Interviewer: Which surface of the target does this antibody Fv cover?

Designer: The target is a DUF4919 domain-containing protein from Flavobacteriales. The Fv covers a helical face rich in aromatic side chains, plus neighbouring loops bearing hydrophobic and charged groups. All structures and changes in binding here are predictions, not measurements.

Interviewer: The target sequence is MSENDKKLIPYFQSKDLKKSDYAEIIKISNASLKEFPLNLRVMNFLGYIYHLDGNEAMANKVSHNFYGLFSAIFSSGDGRDCKTGFHVISVSHEYVVMNMLELEIASQGLSGDCDYLSLPKDKYKLPGVYFNITKLKEKGFDF

The starting Fv is VH: EVQLVESGGGLMRPGGSLKLSCAASGFTLEDLIMSWVRQTPEKRLEWVAYINLILNLEYYADTEKGRFTISRDNAKNTLYLQLSSLKIEDTAMYYCVREIKGFRKTVYWGQGTSVTVSS VL: DIKMTQSPSSMYASLGERVTFTCKASQDISNLLSWFQQRPGKSPKTLIYRASLLEDGVPSRFSGSGSGQDYSLTISSLEYEDMGVYFCLQLLKQPYTFGGGTKLELK

Predicted starting complex, target first:
């Protein structure tokens, strides 16, 4: 966890975000994204803070990147088999995906070379969701 | 802005069937969790069904126990709720509901379509 | 399931009066609570999300507060258009559950 991400934790946990906090949150969030451009948690928070601050141009820009990454993840597979698992770059992406889809996680494990997040048996017709971790450095992305 | 317009409600006898539709203008339907919520004549709100639009996973309230089916048609940007074996207690206004994820976690409501079941 | 209890079930109030509705959850819902207004014959409209954050276009006389299990919606100075039914909804855990509603009527 980066120093900038540590500084964001009180704001993530805040029950009462104030307008006076927005400038500091934006500053820290942009610094965090400079270090880790694909940090979905920070993108989501930053887009929301820009919206609260009335800066719709920047809110839309960050939201476009956030949902673009989700669109890329969802187009990379169907999550139903190890071969067709959703491609993500970290385990944290797997949990963000499951949260955005409102899926309860019963357990986490491996199934061959894939991460497998099982679903509660009696709640869904699907037993679990497959993910493949893609290392961006191997594909020419440098950070 | 995305608008949600429900249709297909009406007056039915017990044991009948209806298929409710929810037309979404614009596009977020494919990226969202969509739901059906009903409001009884006593104004009580009840969540009926959800669908995960990415994985096509359906979830139903226990009270429905296999009588209702949620589905969608991506080509038409339309969500459906098939109501079967209707009972008098299914009388309600049925709303299509768009769920917003992330830090702005809340829901937005369609206009509603009325279902009345009486002998 | 998380049970949501609203009170009062109904109330009468005068224009310009300050009114407060309460919503209690059967467990801590971590401020994942929305408030909705339903005017007669209309669909519900979002007022407050995450317990205290005002939806765009909602008048500043509306405010939300609370944490843990106990939440409140306040109208600082009642207007004629505020008549209707008010609902809370927890969004922590499926199945998401509503309060029973508070009907607000003008004297």
């Amino acid at each position: 966890m980066s120093e900038n991400d540590k500084k964001l934790i009180p704001y993530f946990q805040s029950k009462d975000l104030k307008k006076s906090d927005y400038a500091e949150i934006i500053k820290i969030s942009n610094a965090s994204l400079k270090e880790f451009p694909l940090n979905l948690r920070v993108m989501n928070f930053l887009g929301y803070i820009y919206h609260l601050d009335g800066n719709e141009a920047m809110a839309n820009k960050v939201s476009h990147n956030f949902y673009g990454l989700f669109s890329a993840i969802f187009s990379s597979g169907d999550g139903r088999d190890c071969k067709t698992g959703f491609h993500v770059i970290s385990v944290s992406h797997e949990y963000v995906v499951m949260n955005m889809l409102e899926l309860e996680i019963a357990s986490q494990g491996l199934s061959g070379d894939c991460d497998y997040l099982s679903l509660p048996k009696d709640k869904y017709k699907l037993p679990g969701v497959y993910f493949n971790i893609t290392k961006l450095k191997e594909k020419g992305f440098d950070f | 802005e995305v608008q949600l317009v429900e249709s297909g409600g009406g007056l039915m006898r017990p044991g009948g069937s209806l298929k409710l539709s929810c037309a979404a203008s614009g596009f977020t339907l494919e990226d969202l969790i969509m739901s059906w919520v009903r409001q009884t004549p006593e104004k009580r709100l009840e969540w009926v069904a959800y669908i995960n639009l990415i994985l096509n996973l359906e979830y139903y309230a226990d009270t429905e126990k296999g009588r209702f089916t949620i589905s969608r048609d991506n080509a038409k940007n339309t969500l459906y709720l098939q109501l079967s074996s209707l009972k008098i207690e299914d009388t309600a206004m049925y709303y299509c509901v768009r769920e917003i994820k992330g830090f702005r976690k809340t829901v937005y409501w369609g206009q509603g379509t009325s279902v009345t079941v009486s002998s | 399931d998380i049970k949501m209890t609203q009170s009062p079930s109904s109330m009468y109030a005068s224009l310009g009066e300050r009114v407060t509705f309460t919503c209690k959850a059967s467990q801590d819902i971590s401020n994942l609570l929305s408030w909705f207004q339903q005017r007669p014959g209309k669909s519900p409209k979002t007022l407050i999300y995450r317990a205290s954050l005002l939806e765009d276009g909602v008048p500043s006389r509306f405010s939300g507060s609370g944490s843990g299990q106990d939440y409140s919606l306040t109208i600082s100075s009642l207007e004629y258009e505020d008549m209707g039914v008010y609902f809370c909804l927890q969004l922590l855990k499926q199945p998401y559950t509503f309060g029973g509603g508070t009907k607000l009527e003008l004297k």

Numbering is sequential along each chain. H: and L: mark the heavy and light chains, and target residues have no prefix. What does H:p.Leu29Arg do?

Designer: H:Leu29, in CDR-H1, has no lasting target contact. With arginine, predicted binding is improved. It hydrogen-bonds to the side chain and backbone of His64 and rests against Tyr67, so its reach and polar tip probably help. This design becomes the parent, the best so far, on which further mutations are made.

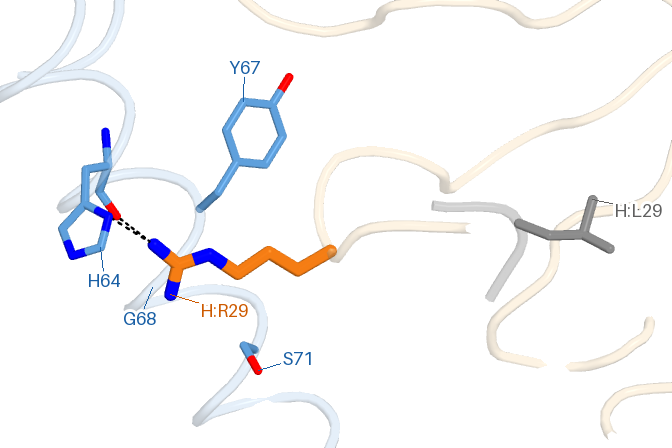
H:p.Leu29Arg near His64 and Tyr67, with the old side chain gray, the new one orange and target residues blue. In every panel, a dashed line is a polar contact in that particular model; a bond that most other predictions lack is treated as absent in the text.

Interviewer: What about H:p.Phe103Ile with L:p.Gln94Arg?

Designer: H:Phe103, in CDR-H3, lies against Gly47, Tyr48 and His51, its backbone bonded to Asn44. L:Gln94, in CDR-L3, hydrogen-bonds to Glu102. Predicted affinity rises, and both mutations are carried forward. Isoleucine nestles among Asn44, Gly47, Ser63 and Phe66, adding a backbone bond to Tyr67, while arginine forms a salt bridge with Glu102. Better fit and charge pairing could both contribute.

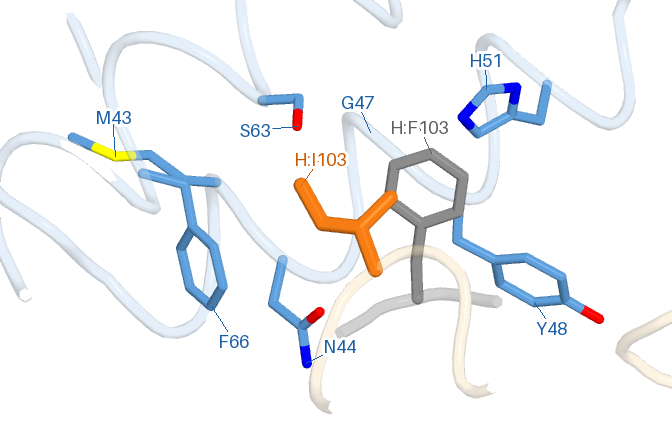
H:p.Phe103Ile among Asn44, Gly47, Tyr48, His51, Ser63 and Phe66.

Interviewer: And H:p.Lys101Asn with L:p.Tyr49Asn?

Designer: H:Lys101 touches Met100, pairs with Glu102 and has a backbone bond to Tyr67. L:Tyr49, in the framework, hydrogen-bonds to His51. Predicted binding is unchanged, so the parent stays. L:Asn49 loses His51, but H:Asn101 bonds to the backbones of Asn99 and Met100, and H:Lys105 takes up a salt bridge with Glu102. These exchanges may cancel.

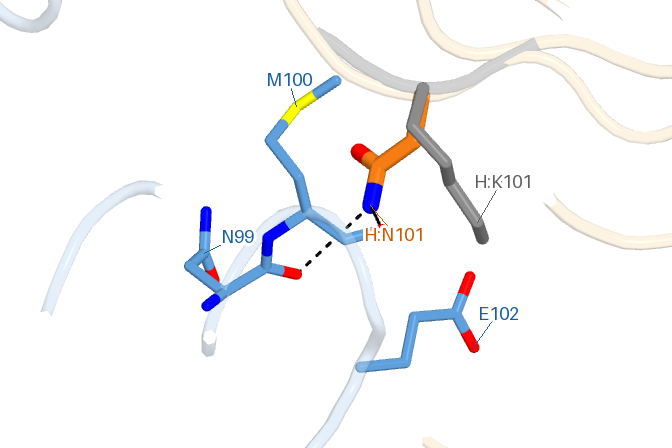
H:p.Lys101Asn beside Asn99, Met100 and Glu102.

Interviewer: How does L:p.Arg94Lys fare?

Designer: The arginine pairs with Glu102. Lysine underperforms in silico and is dropped. The salt bridge survives, so charge alone seems insufficient. Arginine's broad guanidinium group may hold the pose better: with lysine, the heavy chain loses contacts to Phe74, Phe86 and Asn44, though it gains others.

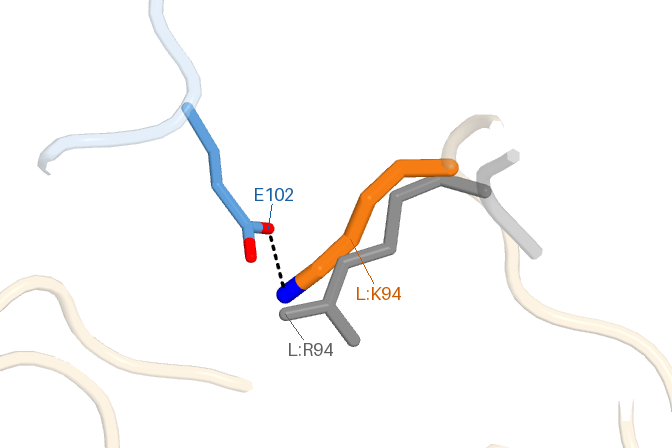
L:p.Arg94Lys facing Glu102.

Interviewer: What happens with H:p.Arg29Gly and L:p.Arg50Leu?

Designer: In the current parent, H:Arg29 lies along Tyr67, Gly68 and Ser71, and L:Arg50, in CDR-L2, leans on Tyr48. Computed binding holds steady, and neither mutation is kept. Glycine only brushes Tyr67, while leucine still covers Tyr48. Perhaps the earlier gain at H:29 partly reflects removing leucine, or perhaps L:Leu50 offsets a loss.

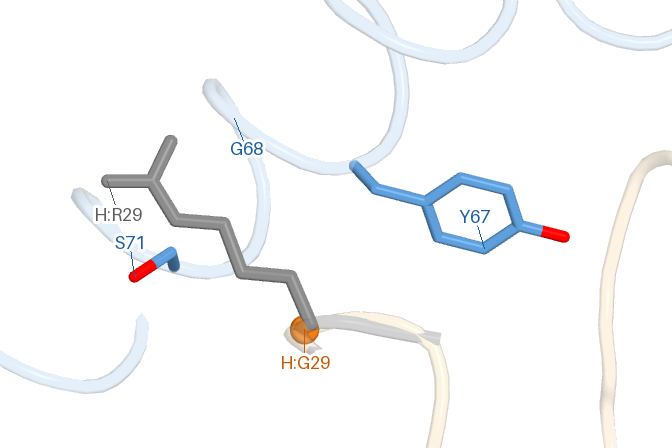
H:p.Arg29Gly next to Tyr67, Gly68 and Ser71.

Interviewer: Take H:p.Tyr50Arg, H:p.Leu55Trp, H:p.Tyr59Asp and H:p.Ile103Thr together.

Designer: Around CDR-H2, H:Tyr50 grazes Glu102, H:Tyr59 touches Tyr124, and H:Leu55 meets Phe86, Leu101 and Leu126, its backbone bonded to Arg80. H:Ile103 occupies its niche by Phe66. Predicted affinity falls sharply, and the set is discarded. Arginine pairs with Glu102 and tryptophan reaches Leu103 and Val129, but the Arg80 bond goes, aspartate loses Tyr124, and threonine shifts to Tyr48 and His51. Lost hydrophobic fit may outweigh the gains, though no single mutation can be blamed.

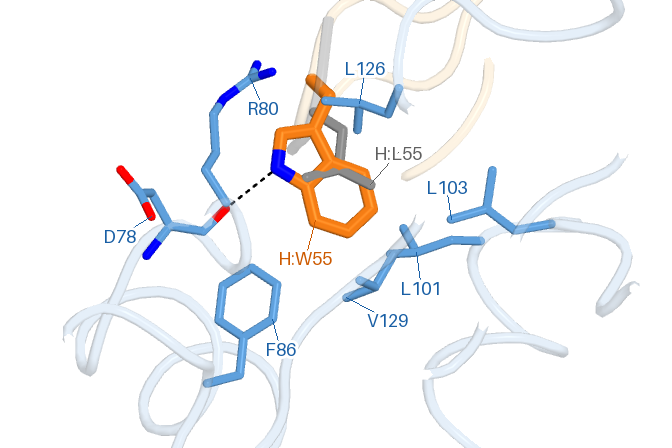
H:p.Leu55Trp amid Asp78, Arg80, Phe86, Leu101, Leu103, Leu126 and Val129.

Interviewer: And H:p.Tyr50Trp alone?

Designer: The tyrosine makes only glancing contact with Glu102. Predicted affinity stays level, and the parent stands. Tryptophan hardly reaches Glu102 either, so the larger ring apparently finds nothing more to grip.

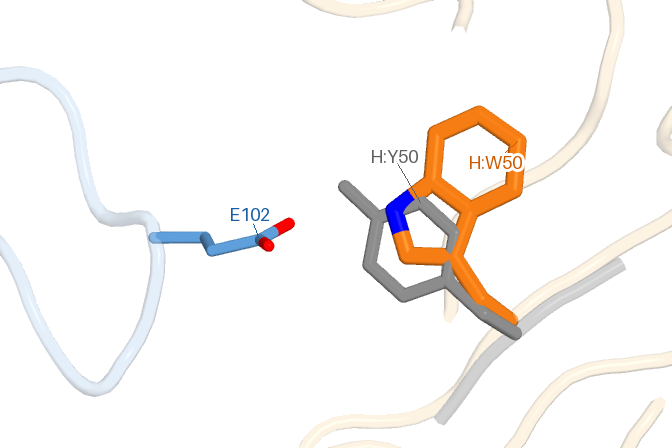
H:p.Tyr50Trp near Glu102.

Interviewer: What about H:p.Leu32Val with L:p.Leu53Val?

Designer: H:Leu32 touches Phe74 and Met100, while L:Leu53 spans Tyr48, His51 and Leu52. Computed binding goes down, so both leucines stay. H:Val32 meets only Leu101, and L:Val53 only Leu52. The shorter side chains probably cover too little surface, but their shares of the loss are unresolved.

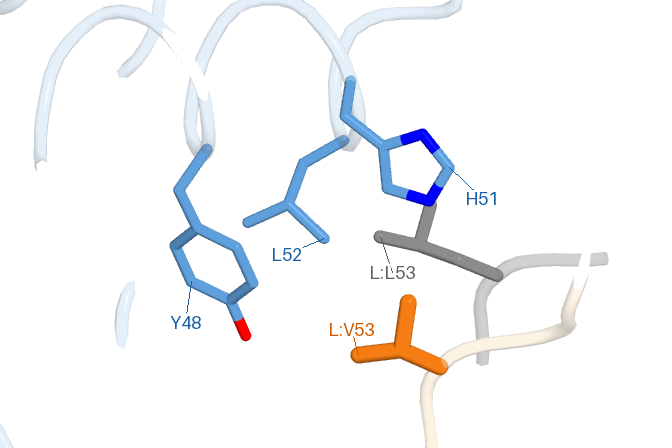
L:p.Leu53Val beside Tyr48, His51 and Leu52.

Interviewer: How about H:p.Leu32Gly with H:p.Arg104Lys?

Designer: H:Leu32 has those same contacts, and H:Arg104 rests on His51. Predicted binding is essentially unchanged, and the parent is retained. Glycine loses the target, and lysine just skims His51 and Tyr67. The contacts do not explain this tolerance, but it cautions against blaming the previous loss on shortening H:32.

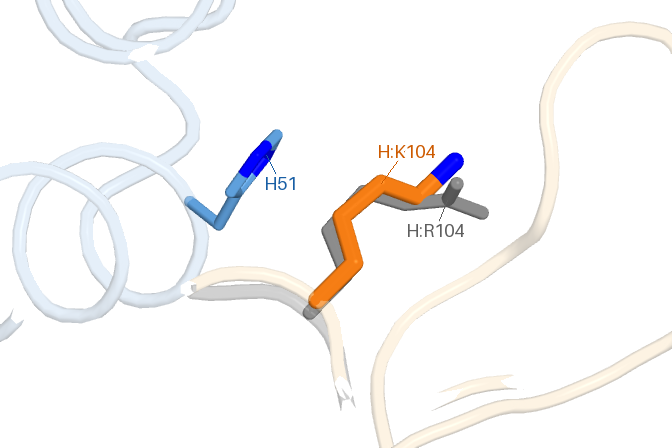
H:p.Arg104Lys near His51.

Interviewer: What comes of H:p.Arg29Phe with H:p.Ile103Tyr?

Designer: H:Arg29 runs along Tyr67, Gly68 and Ser71, and H:Ile103 sits among Asn44, Gly47, Ser63 and Phe66. Predicted affinity is lower, and neither is adopted. Phenylalanine keeps Tyr67 and Ser71. Tyrosine leaves Ser63 and Phe66 for Tyr48 and His51, much like the original H:Phe103, suggesting that a ring fits this niche poorly.

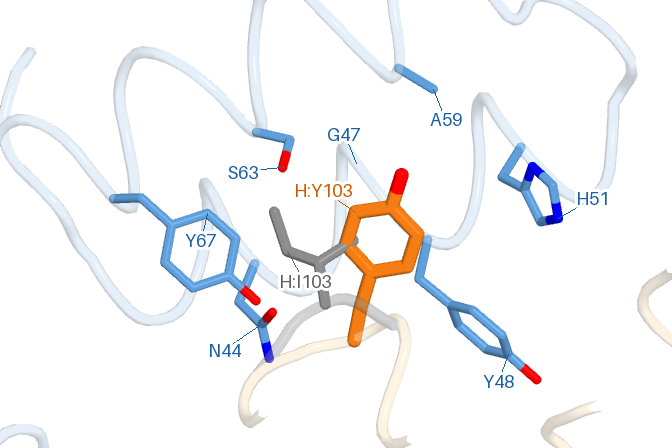
H:p.Ile103Tyr with Asn44, Gly47, Tyr48, His51 and Ser63.

Interviewer: Consider H:p.Leu32Ile, H:p.Lys101Gln, H:p.Gly102Lys and H:p.Ile103Tyr.

Designer: H:Leu32 meets Phe74 and Met100, H:Lys101 pairs with Glu102, H:Gly102 skims Asn44, Phe66, Tyr67 and Met100, and H:Ile103 fills its niche. This design underperforms in silico and is set aside. H:Ile32 loses Phe74, and glutamine loses the salt bridge. The new lysine touches Asn44 and Tyr67 and bonds to Ser63, while tyrosine contacts only Tyr48. Added bulk may displace the loop tip.

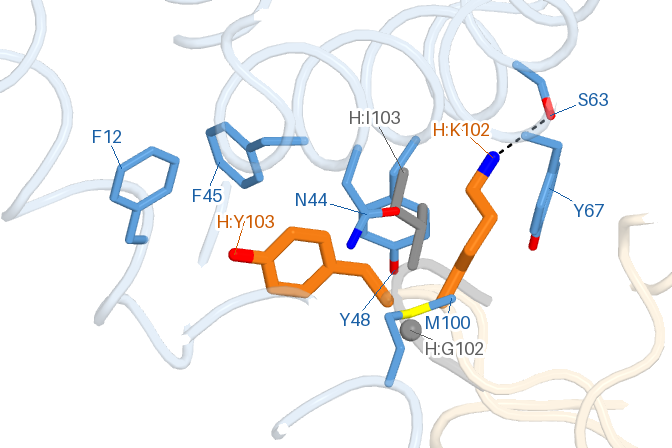
H:p.Ile103Tyr and H:p.Gly102Lys near Asn44, Tyr48, Ser63 and Tyr67.

Interviewer: And H:p.Ile103Tyr with L:p.Arg94Gln?

Designer: The isoleucine lies against Ser63 and Phe66, and the arginine pairs with Glu102. Predicted binding is reduced, leaving the parent in place. Tyrosine moves toward Tyr48 and His51, and glutamine offers a hydrogen bond in place of the salt bridge. This nearly reverses the earlier paired change, probably surrendering its benefits.

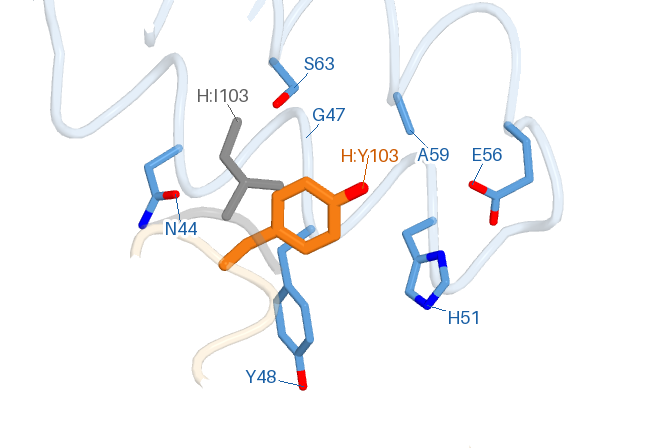
H:p.Ile103Tyr beside Asn44, Gly47, Tyr48 and His51.

Interviewer: What of H:p.Arg29Phe, H:p.Glu30Asp, H:p.Ile33Leu and H:p.Ile103Tyr?

Designer: H:Arg29 and H:Glu30 both touch Tyr67, H:Ile33 grazes Leu101, and H:Ile103 reaches Phe66. Computed binding goes down, and none is carried forward. Phenylalanine only brushes Ser71, aspartate keeps Tyr67, and leucine meets Glu102. Tyrosine hydrogen-bonds to Ser63 and the Ala59 backbone but still misses Phe66. Extra polar bonds apparently fail to make up for the lost packing.

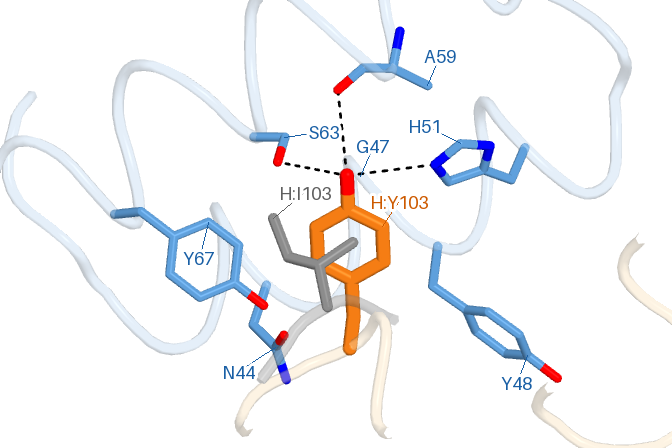
H:p.Ile103Tyr among Asn44, Tyr48, His51, Ala59 and Ser63.

Interviewer: How do H:p.Leu32Met, H:p.Ile33Leu, H:p.Glu99Val and H:p.Lys105Tyr fare together?

Designer: H:Leu32 touches Phe74 and Met100, and H:Ile33 grazes Leu101. H:Glu99 sits near the like-charged Glu102, while H:Lys105 has no persistent contact. The design outperforms the parent in silico and replaces it. Flexible methionine spreads across Tyr67, Phe70, Phe74, Met100 and Leu101, and leucine meets Leu101 and Glu102. Valine and tyrosine scarcely reach the target. Fuller hydrophobic packing and relief of charge repulsion are both plausible causes.

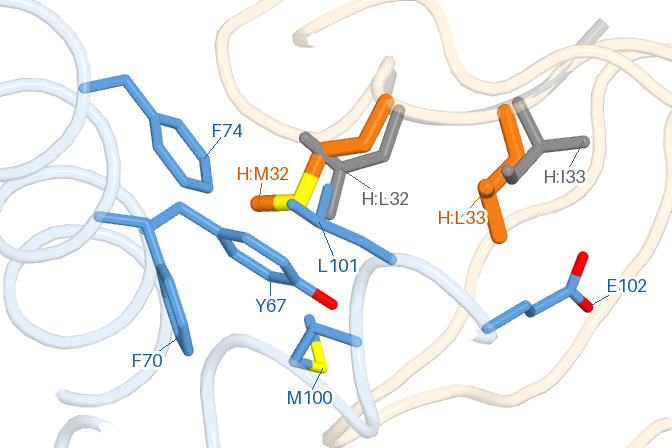
H:p.Leu32Met and H:p.Ile33Leu against Tyr67, Phe70, Phe74, Met100, Leu101 and Glu102.

Interviewer: What does H:p.Val99Lys do?

Designer: The valine is at the edge of contact with Glu102. Predicted affinity is about the same, so valine stays. Lysine does form a salt bridge, but Glu102 already has L:Arg94 as a partner, and the cost of shedding water may cancel any gain.

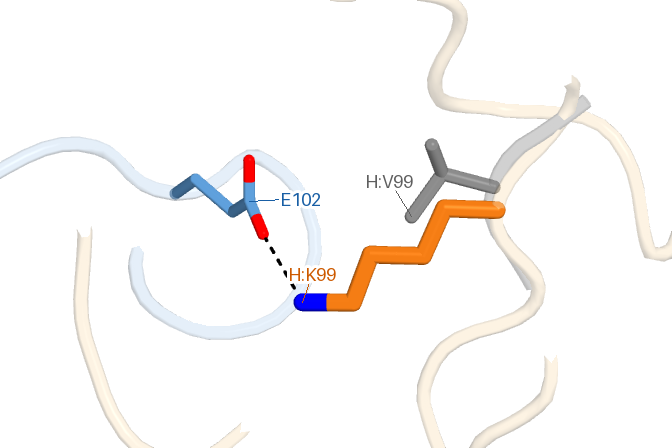
H:p.Val99Lys facing Glu102.

Interviewer: And H:p.Ile103Tyr with L:p.Arg94Gln on this parent?

Designer: H:Ile103 now also touches Val62. L:Arg94 pairs with both Glu102 and Glu104 and hydrogen-bonds to Tyr124 and the Glu102 backbone. Predicted affinity is much lower, and the pair is rejected. Tyrosine loses Val62 and Phe66, glutamine retains only Glu102, and H:Met32 and H:Leu33 slip off Leu101. The penalty is probably larger because this parent has more to lose.

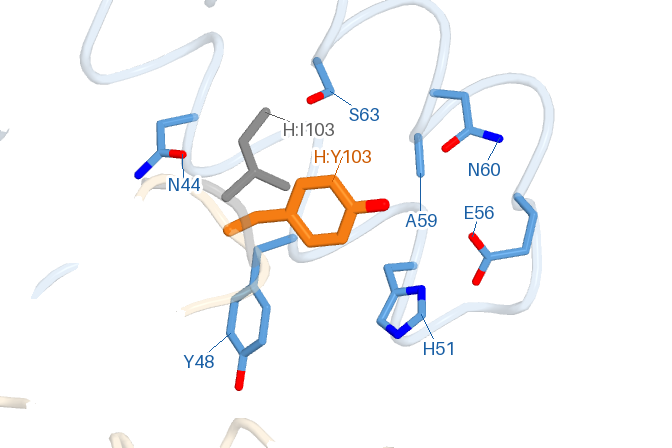
H:p.Ile103Tyr near Asn44, Tyr48, His51 and Ser63.

Interviewer: What about H:p.Ile103Leu?

Designer: Isoleucine contacts Asn44, Gly47, Val62, Ser63 and Phe66. Predicted affinity falls with leucine, so isoleucine remains. Leucine keeps most of these neighbours and adds Tyr67, including a backbone bond, but loses Val62. Since the two are isomers, the position of the branch seems to matter.

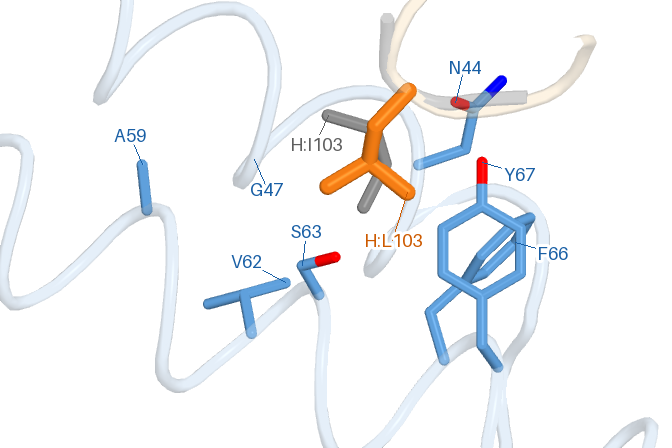
H:p.Ile103Leu among Asn44, Gly47, Val62, Ser63, Phe66 and Tyr67.

Interviewer: Which design is best overall?

Designer: The one carrying H:p.Leu29Arg, H:p.Leu32Met, H:p.Ile33Leu, H:p.Glu99Val, H:p.Phe103Ile, H:p.Lys105Tyr and L:p.Gln94Arg. Its predicted affinity is far higher than the starting Fv's, and its interface is modelled with confidence.

Its sequence is VH: EVQLVESGGGLMRPGGSLKLSCAASGFTREDMLMSWVRQTPEKRLEWVAYINLILNLEYYADTEKGRFTISRDNAKNTLYLQLSSLKIEDTAMYYCVRVIKGIRYTVYWGQGTSVTVSS VL: DIKMTQSPSSMYASLGERVTFTCKASQDISNLLSWFQQRPGKSPKTLIYRASLLEDGVPSRFSGSGSGQDYSLTISSLEYEDMGVYFCLQLLKRPYTFGGGTKLELK

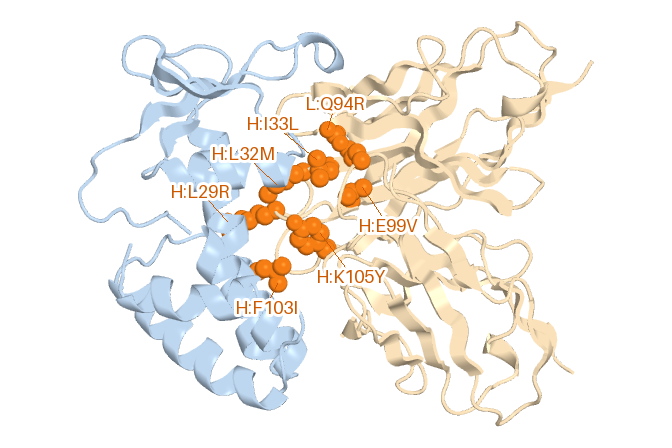
The final complex, with the target pale blue, the binder pale orange and side chains that differ from the start as orange spheres.

Interviewer: So what does this target want from a binder?

Designer: The predictions favor isoleucine at H:103, in the niche by Val62, Ser63 and Phe66, and arginine at L:94, facing Glu102 and Glu104. Each beats a close chemical relative in a single mutation. They also favor methionine at H:32 and leucine at H:33, covering the patch around Phe74 and Leu101, with no acid at H:99, although those changes are only supported as a group. Arginine beats leucine at H:29 but may not be essential.

Hydrophobic side chains at H:54, H:55 and H:57 cover Phe74, Phe86 and Leu126, and L:Leu53 covers Tyr48, His51 and Leu52. These look worth preserving, though none is tested alone.

The predictions argue against tyrosine or threonine at H:103 and glutamine at L:94, always seen alongside other mutations. They also warn against chasing contacts for their own sake: a further salt bridge from H:99 brings no computed gain, and extra hydrogen bonds do not rescue designs that lose the fit at H:103.